Side-chain swaps in a nanobody directed at a PemK/MazF family toxin

A phenylalanine set between two prolines marked the start of a greasy loop on the target, a type II toxin-antitoxin system toxin of the PemK/MazF family from a Spirochaetaceae bacterium. The binder was a 124-residue nanobody. All structures and binding outcomes reported here came from computational prediction, and none was measured.

Target sequence: MSYEPGEIVEVPFPFVERPIQKVRPALVLSSPAFTQDSGVVVLAMITSARRSSWTSDVNIADWGEAGLRAPSVIRWKVFSIDVDLILNRRGALSPADQKQTSAGFCRCFAAYTAG

Starting nanobody: QVQLQESGGGLVQAGDSLRLSCAASGRSISTAAMGWFRQAPGKEREFVAGIEFIGDDIHYADFVKGRFTISRDNVKNTVYLQMNSLKPEDTAVYYCAAVYPTRRGGKITYDYYWGQGTQVTVSS

Structure prediction before any mutation:
């Protein structure tokens, strides 16, 4: 039940109008150690590149390699869920996309790596 | 266990506004999809408005036609329905709903929780 930063997972997305299951891809941000301690995974939203409207959105260039079905971006709409609610692993960011994602993270969340 | 308590209903004239509130207790709504339904006498409960927990995507029934606005305040653990330009056909009991994902064995199910309802009556 451990997920590495940079992995892309499927999460449940409840829908109030009807009892249908909606799933969405999300990017793992938290470390396995954090998840083992807390039981929680911290994630960033992944959405279609056509819906990209935040200047801070990070393009996923190698979306196919990452297991995504269409051009996608990482949006810094961060959330957490209990780890046992993760449905499946889809893939992982390519090394190039990981680099761009790390740069985007630092622009949005300030560097905490000085420690 | 989440418990939902609606308030803000009442008797108003056509064209008036009302703001409904749904206070949640026992569980945070930050991980729930939230919504409003209504039920007129002799009719089935129907969807009015919904708001997703992550994307803040908002969905309205076609009859709303821009008259109602749903919002959420995760700090106050409360969901609102602002109802403007009310019509007699909006008369109903309005119910707040919360939907949470739950692991049951090897699969995820979606549990609905309902408030007791608040009466909205719009006279002509």
């Amino acid at each position: 039940m451990s997920y590495e930063p940079g992995e892309i997972v499927e999460v449940p997305f409840p829908f109030v109008e009807r009892p249908i299951q909606k799933v969405r891809p999300a990017l793992v941000l938290s470390s396995p150690a954090f998840t083992q301690d807390s039981g929680v995974v911290v994630l960033a939203m992944i959405t279609s590149a056509r819906r990209s409207s935040w200047t801070s959105d990070v393009n996923i260039a190698d979306w196919g390699e990452a297991g995504l079905r269409a051009p996608s971006v990482i949006r810094w709409k961060v959330f957490s869920i209990d780890v046992d609610l993760i449905l499946n692993r889809r893939g992982a960011l390519s090394p190039a996309d990981q680099k761009q994602t790390s740069a985007g993270f630092c622009r949005c969340f300030a560097a905490y790596t000085a420690g | 266990q989440v418990q939902l308590q609606e308030s803000g209903g009442g008797l108003v004239q056509a064209g008036d506004s009302l703001r409904l509130s749904c206070a949640a207790s026992g569980r945070s709504i930050s991980t729930a999809a939230m919504g409003w339904f209504r039920q007129a006498p002799g009719k089935e409960r129907e969807f009015v408005a919904g708001i997703e927990f992550i994307g803040d995507d908002i969905h309205y029934a076609d009859f709303v036609k821009g008259r109602f606005t749903i919002s959420r305040d995760n700090v106050k653990n409360t969901v609102y329905l602002q109802m403007n330009s009310l019509k007699p056909e909006d008369t109903a009991v309005y119910y707040c709903a919360a939907v949470y994902p739950t692991r049951r064995g090897g699969k995820i199910t979606y549990d609905y929780y309902w408030g007791q309802g608040t009466q909205v009556t719009v006279s002509s």

Residues were numbered sequentially along each chain, without an antibody numbering scheme. The phenylalanine was target F13, and its loop ran on through P14, F15 and V16 to the more polar E17 and R18. In the starting model, the nanobody's CDR2 lay against target F13, F79 and K77, while CDR3 covered P12, P14 and the segment from D84 to L87. Framework residues of the binder met target V16 and E17. Each variant was built on the best design so far, termed the current lead, and compared with it.

(1) P101V replaced a CDR3 proline that rested on target P12 and P14. In this variant, the predicted bond with the target was about as strong as in the current lead, the starting design, which was retained. Valine kept P12 but lost P14, and binder D57 formed salt bridges with target R24 and R51. A compact nonpolar substitute appeared to be tolerated.

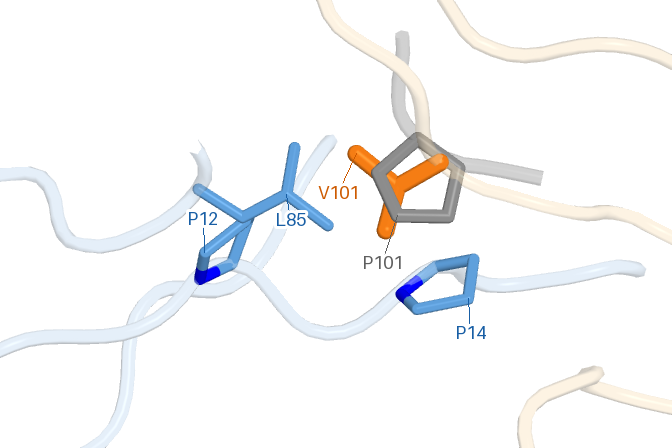
P101V beside target P12, P14 and L85, with the old side chain in gray, the new one in orange and target residues in blue. Each close-up shows one of several predicted models, with close polar atoms joined by dashes; only those that persist from model to model count as bonds in the text.

(2) I108G removed a CDR3 side chain that lay against target L85 and L87. Predicted binding worsened, and the swap was dropped. No reliable pose emerged, so new contacts could not be assigned. Glycine presumably left the two leucines uncovered and may also have loosened the loop.

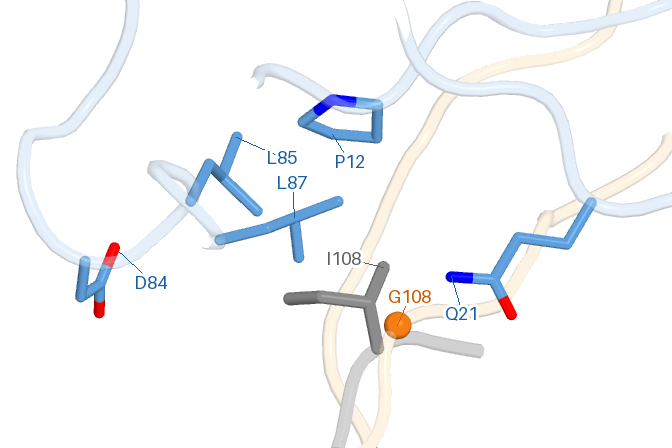
I108G with target P12, L85 and L87.

(3) F53L exchanged a CDR2 ring that touched target P14. With leucine included, the binder was expected to underperform the current lead, which stood. The new side chain reached both F13 and P14 of the target, so the contacts did not explain the loss.

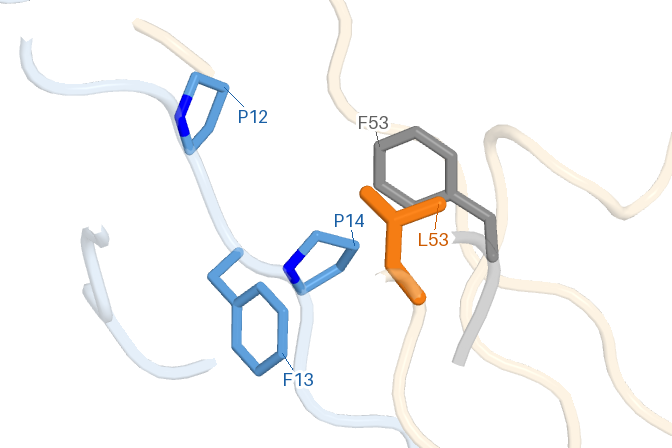
F53L with target P12, F13 and P14.

(4) I108V/Y112R altered CDR3 at both the isoleucine on target L85 and L87 and a tyrosine that lay on V16 and P19 and hydrogen-bonded to the backbone of F15, V16 and R18. Against the target, the pair made for a better predicted binder and became the current lead. Valine kept both leucines and added P12, while arginine retained the bonds to F15 and V16. Binder Y110 also gained a bond to the target F13 backbone. CDR3 may have seated more closely, although neither swap could be credited alone.

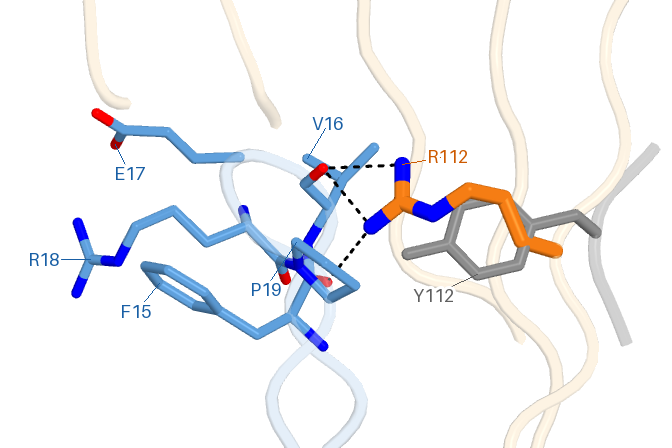
Y112R with the target loop from F15 to P19.

(5) G55S added a side chain to a CDR2 glycine whose backbone hydrogen-bonded to target K77. In this variant, the modelled bond with the target was stronger than in the current lead, and serine was carried forward with V108 and R112. It lay against target F13, while binder I54 took over the backbone bond to K77 and binder D56 pressed against that lysine. This closer fit apparently outweighed the contacts lost elsewhere and the approach of the like-charged binder R72 to K77.

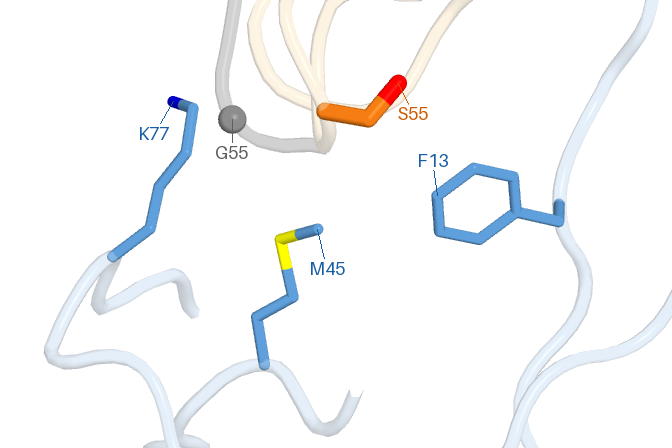
G55S with target F13, M45 and K77.

(6) S55F/P101L enlarged the serine on target F13 and the proline that now met P12, P14 and L85. Predicted binding worsened sharply, and neither swap was kept. Phenylalanine spread over target F13, R24, M45 and F79, and leucine traded L85 for F13. Binder I54 lost its own contact with F13, which suggested that the added bulk displaced existing packing.

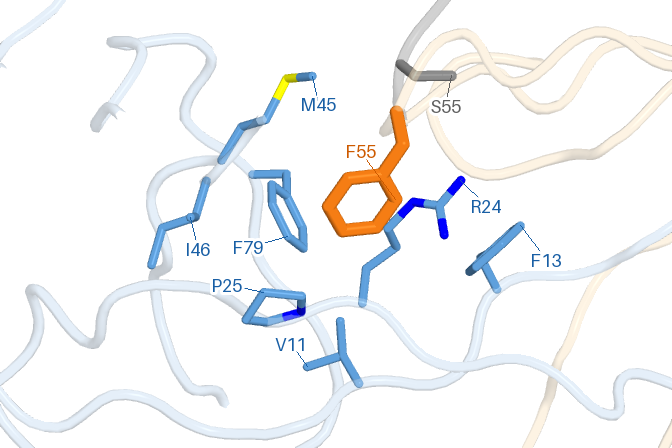
S55F with target F13, R24, M45 and F79.

(7) S55F/Y110D combined the same change over target F13 with replacement of a CDR3 tyrosine that covered P12, P14 and Q21 and bonded to the K22 backbone. With both included, the binder was predicted to fall short of the current lead, which was retained. Phenylalanine reached target F13, R24 and M45, but aspartate only grazed I20 and Q21. A short, charged group was probably a poor cover for prolines, although either swap could have contributed.

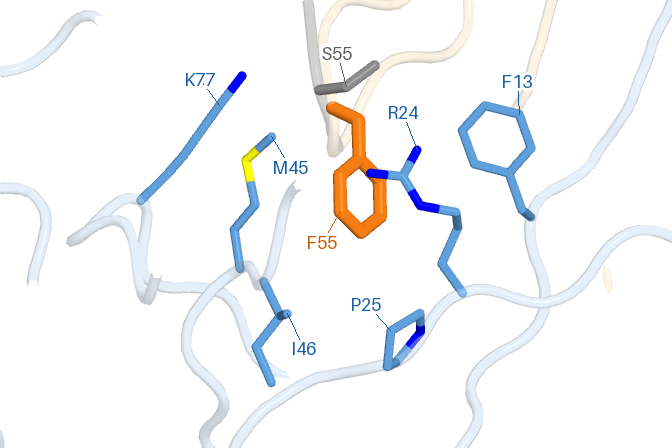
S55F with target F13, R24, M45 and K77.

(8) E52D/S55G shortened the CDR2 glutamate on target F15 and removed the serine side chain from F13. The pair made for a worse binder in the prediction and was set aside. Aspartate shifted to target F13, glycine scarcely reached K77, and binder D56 lost its salt bridge with that lysine. Reversal of the favorable serine swap plausibly accounted for part of the decline.

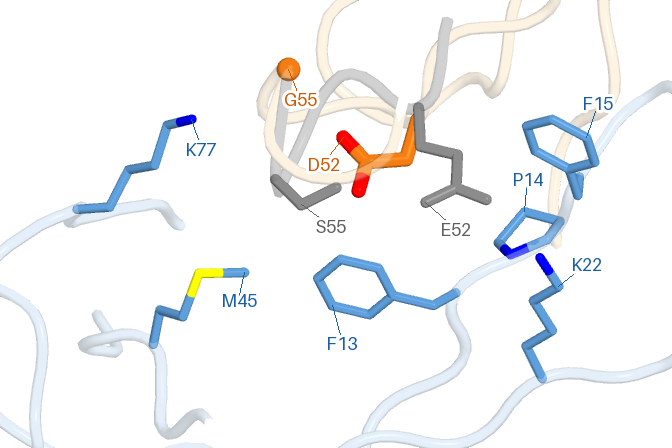
E52D/S55G with target F13, F15 and K77.

(9) P101L/T109V changed the proline on target P12, P14 and L85 and a CDR3 threonine with no lasting target contact. The computed bond with the target was much weaker than in the current lead, which stood. Valine likewise made no stable contact. Leucine again exchanged L85 for F13, and binder V108 also left L85. Suspicion fell on the leucine, though this pair did not isolate it.

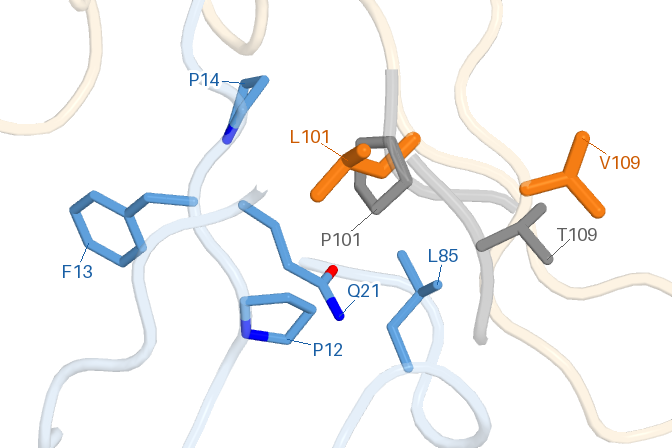
P101L/T109V with target P12, F13, P14 and L85.

(10) A97D/R103K replaced a CDR3 alanine that just brushed target V16 and an arginine that lay on D84 and bonded to its backbone. Predicted binding worsened greatly, and the pair was discarded. Both new residues reproduced those contacts, which therefore explained little. One possibility was that aspartate placed a poorly solvated charge at the base of CDR3.

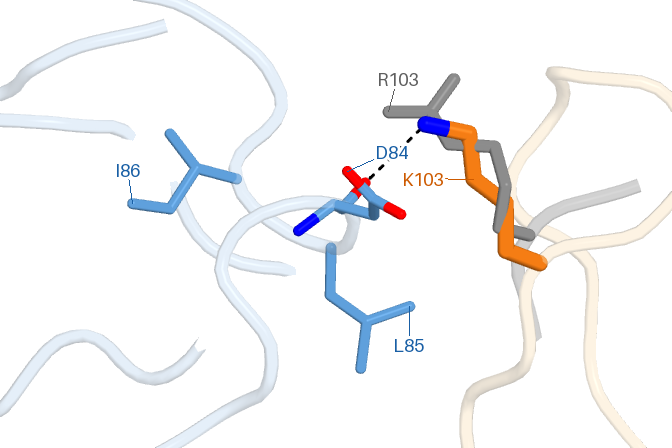
R103K with target D84, L85 and I86.

(11) P101L was next made alone, at the proline touching target P12, P14 and L85. With this swap, the binder was expected to fall far behind the current lead, which was kept. Leucine met P12, F13 and P14, but binder V108 lost target L87, and binder Y110 lost P12 and its bond to K22. Since valine had been tolerated in the starting design, the longer leucine probably pushed its neighbors out of place. It could have accounted for the losses in variants 6 and 9.

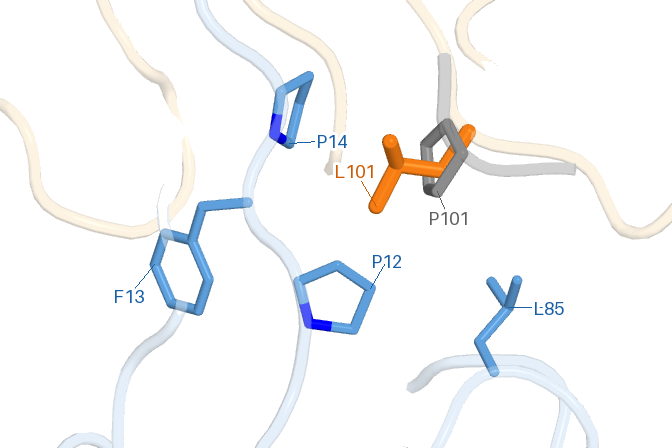
P101L with target P12, F13, P14 and L85.

(12) F53Y/I54D altered a CDR2 ring now only marginally near target K77 and the isoleucine that covered F13 and F79 and bonded to K77 through its backbone. These swaps made for a far worse predicted binder and were not kept. Tyrosine lay on target F13 and P14 and bonded to the P12 backbone, while aspartate touched only K77. Loss of nonpolar cover on F13 and F79 was a likely, though unisolated, cause.

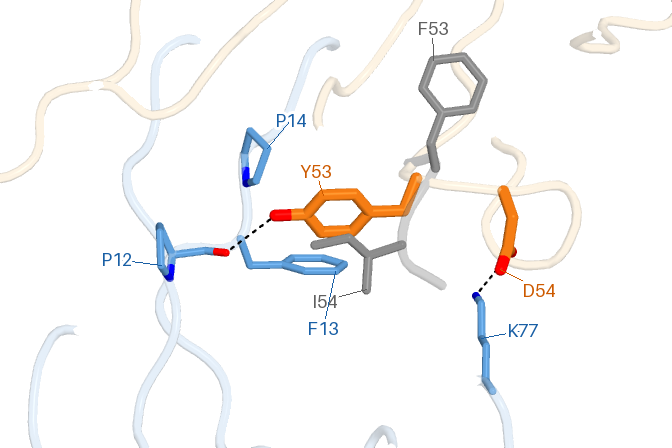
F53Y/I54D with target P12, F13, P14 and K77, the previous binder being overlaid on the new pose.

(13) S55G/R112Q replaced the serine on target F13 and the arginine that by now bonded only to the V16 backbone. In this variant, the predicted bond with the target was far weaker, and the current lead stood. Glycine and glutamine hardly reached K77 and V16, respectively, and binder I54 lost its bond to K77. Anchoring seemed to have weakened in both CDR2 and CDR3.

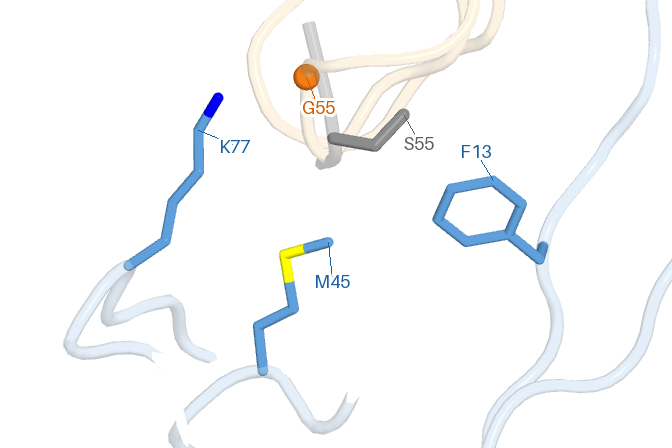
S55G with target F13, M45 and K77.

(14) S55G/Y110E removed the serine on target F13 and the tyrosine spanning P12, P14, Q21 and K22. Modelled binding worsened markedly, and the pair was dropped. Glycine only skimmed target M45 and K77, and glutamate packed solely against P19. As with aspartate, an acid at position 110 left the ring's contacts unreplaced, probably compounding the loss of serine.

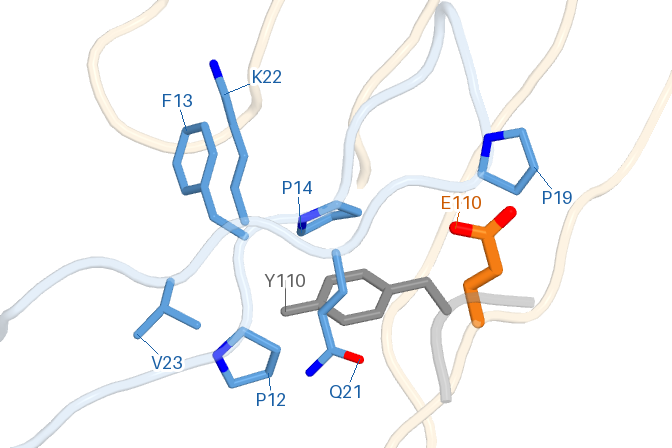
Y110E with target P12, P14, P19, Q21 and K22.

(15) R103L/Y110F took the polar groups from the arginine bonded to target D84 and the tyrosine bonded to K22 and resting on P12, P14 and Q21. With both included, the binder was predicted to track the current lead closely and did not replace it. Both hydrogen bonds disappeared, but leucine stayed on target D84, and phenylalanine kept the ring's packing and added F13. Packing thus seemed to matter more than these bonds, unless the swaps offset each other.

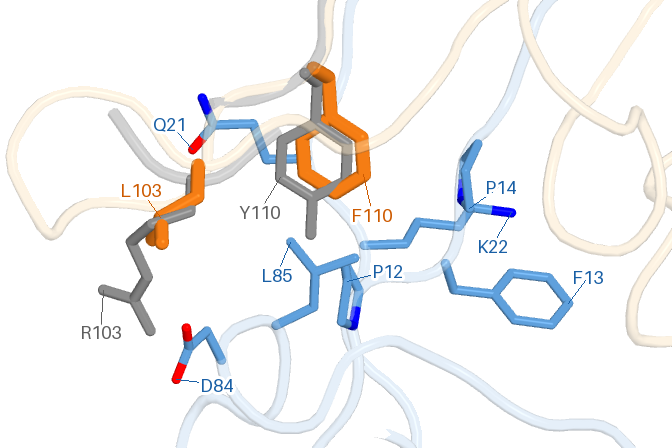
R103L/Y110F with target P12, F13, P14, Q21 and D84.

(16) F53P/S55G changed the CDR2 ring at the fringe of target K77 and the serine on F13. The pair made for a worse computed binder and was set aside. Proline met target F13 and P14, glycine made only glancing contacts, and binder D56 no longer packed against K77. As with leucine and tyrosine, new contacts from position 53 came without an overall gain, although the glycine confounded this comparison.

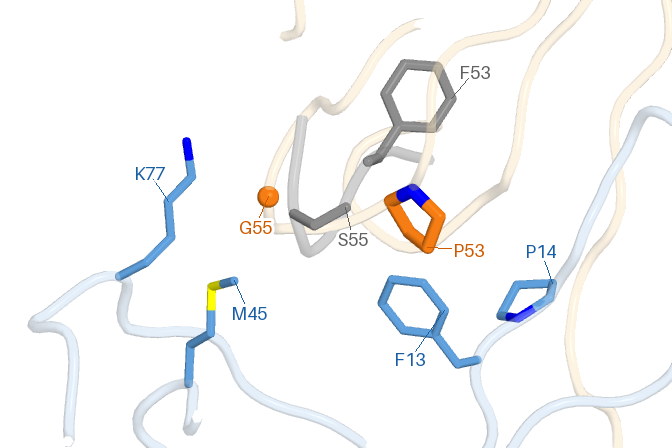
F53P/S55G with target F13, P14, M45 and K77.

(17) S55G/R112Y restored the starting residues in place of the serine on target F13 and the arginine bonded to V16. The predicted bond with the target was much weaker than in the current lead, which remained. Tyrosine recovered its bonds to the target backbone at F15, V16 and R18, whereas glycine had no consistent partner. The size of the loss hinted that arginine contributed alongside serine, for reasons its own contacts did not reveal.

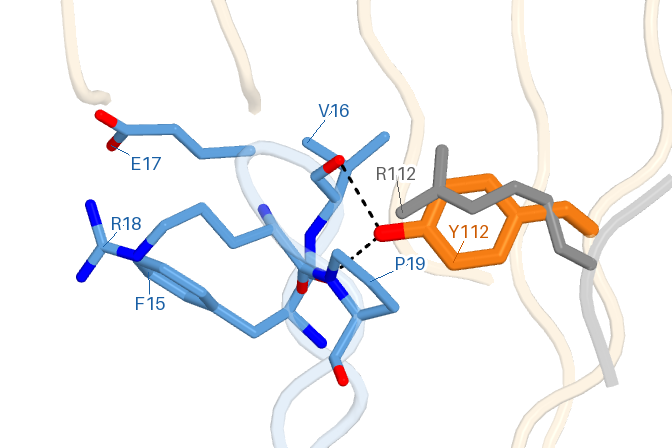
R112Y with the target loop from F15 to P19.

(18) H59I/R112F replaced a CDR2 histidine loosely near target F15 and E17 and the arginine bonded to V16. Predicted binding worsened, and neither swap was adopted. Isoleucine settled on F15 and phenylalanine on V16, but the bond to V16 vanished, and binder I54 lost its F13 packing and K77 bond. The added nonpolar contacts apparently failed to compensate.

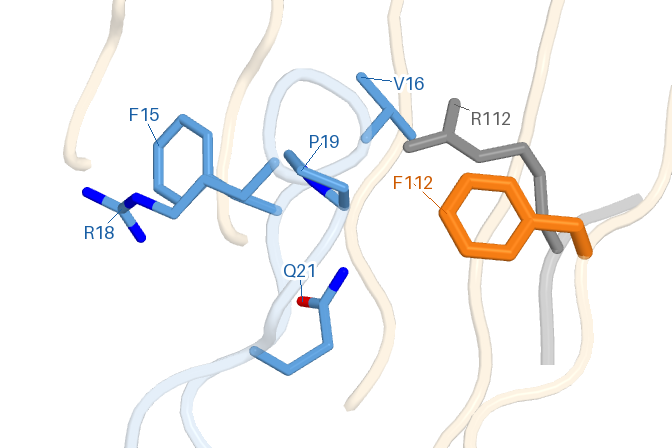
R112F with target F15, V16, R18 and P19.

(19) Y110G alone deleted the ring that covered target P12, P14 and Q21 and bonded to K22. With glycine included, the binder was expected to underperform the current lead by a wide margin, and the swap was dropped. Only a faint contact with target Q21 survived. Together with the acidic and phenylalanine variants, this pointed to the aromatic ring as the useful feature.

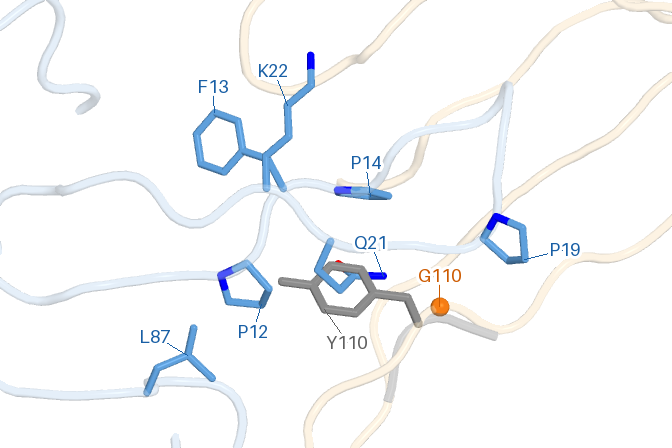
Y110G with target P12, P14, Q21 and K22.

The best design overall was variant 5, carrying G55S/I108V/Y112R. It was predicted to bind far better than the starting nanobody, although its modelled interface was only moderately certain.

Final nanobody: QVQLQESGGGLVQAGDSLRLSCAASGRSISTAAMGWFRQAPGKEREFVAGIEFISDDIHYADFVKGRFTISRDNVKNTVYLQMNSLKPEDTAVYYCAAVYPTRRGGKVTYDRYWGQGTQVTVSS

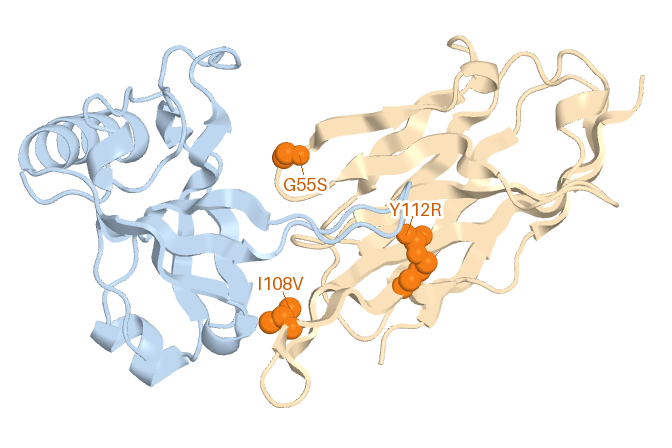
The final complex, with the target in pale blue, the binder in pale orange and side chains that differ from the start as orange spheres.

Taken together, the predictions favored close nonpolar cover of target P12, F13 and P14 and of the neighboring leucines L85 and L87. In the binder's CDR3, this meant an aromatic ring at 110, a compact residue such as proline or valine at 101, and a branched hydrophobic side chain at 108. Arginine was the preferred residue at 112, beside the target V16 backbone, although it was never tested alone. The hydrogen bonds from 103 and 110 appeared dispensable.

In CDR2, the favored arrangement kept F53, placed I54 over target F13 and F79, set a small serine at 55 against F13, and paired D56 with target K77. The predictions disfavored leucine at 53 or 101 and glycine at 55, 108 or 110. On the weaker evidence of paired swaps, they also argued against phenylalanine at 55 and acids at 54, 97 or 110. Additional contacts were a poor guide when they came at the expense of the packing around them.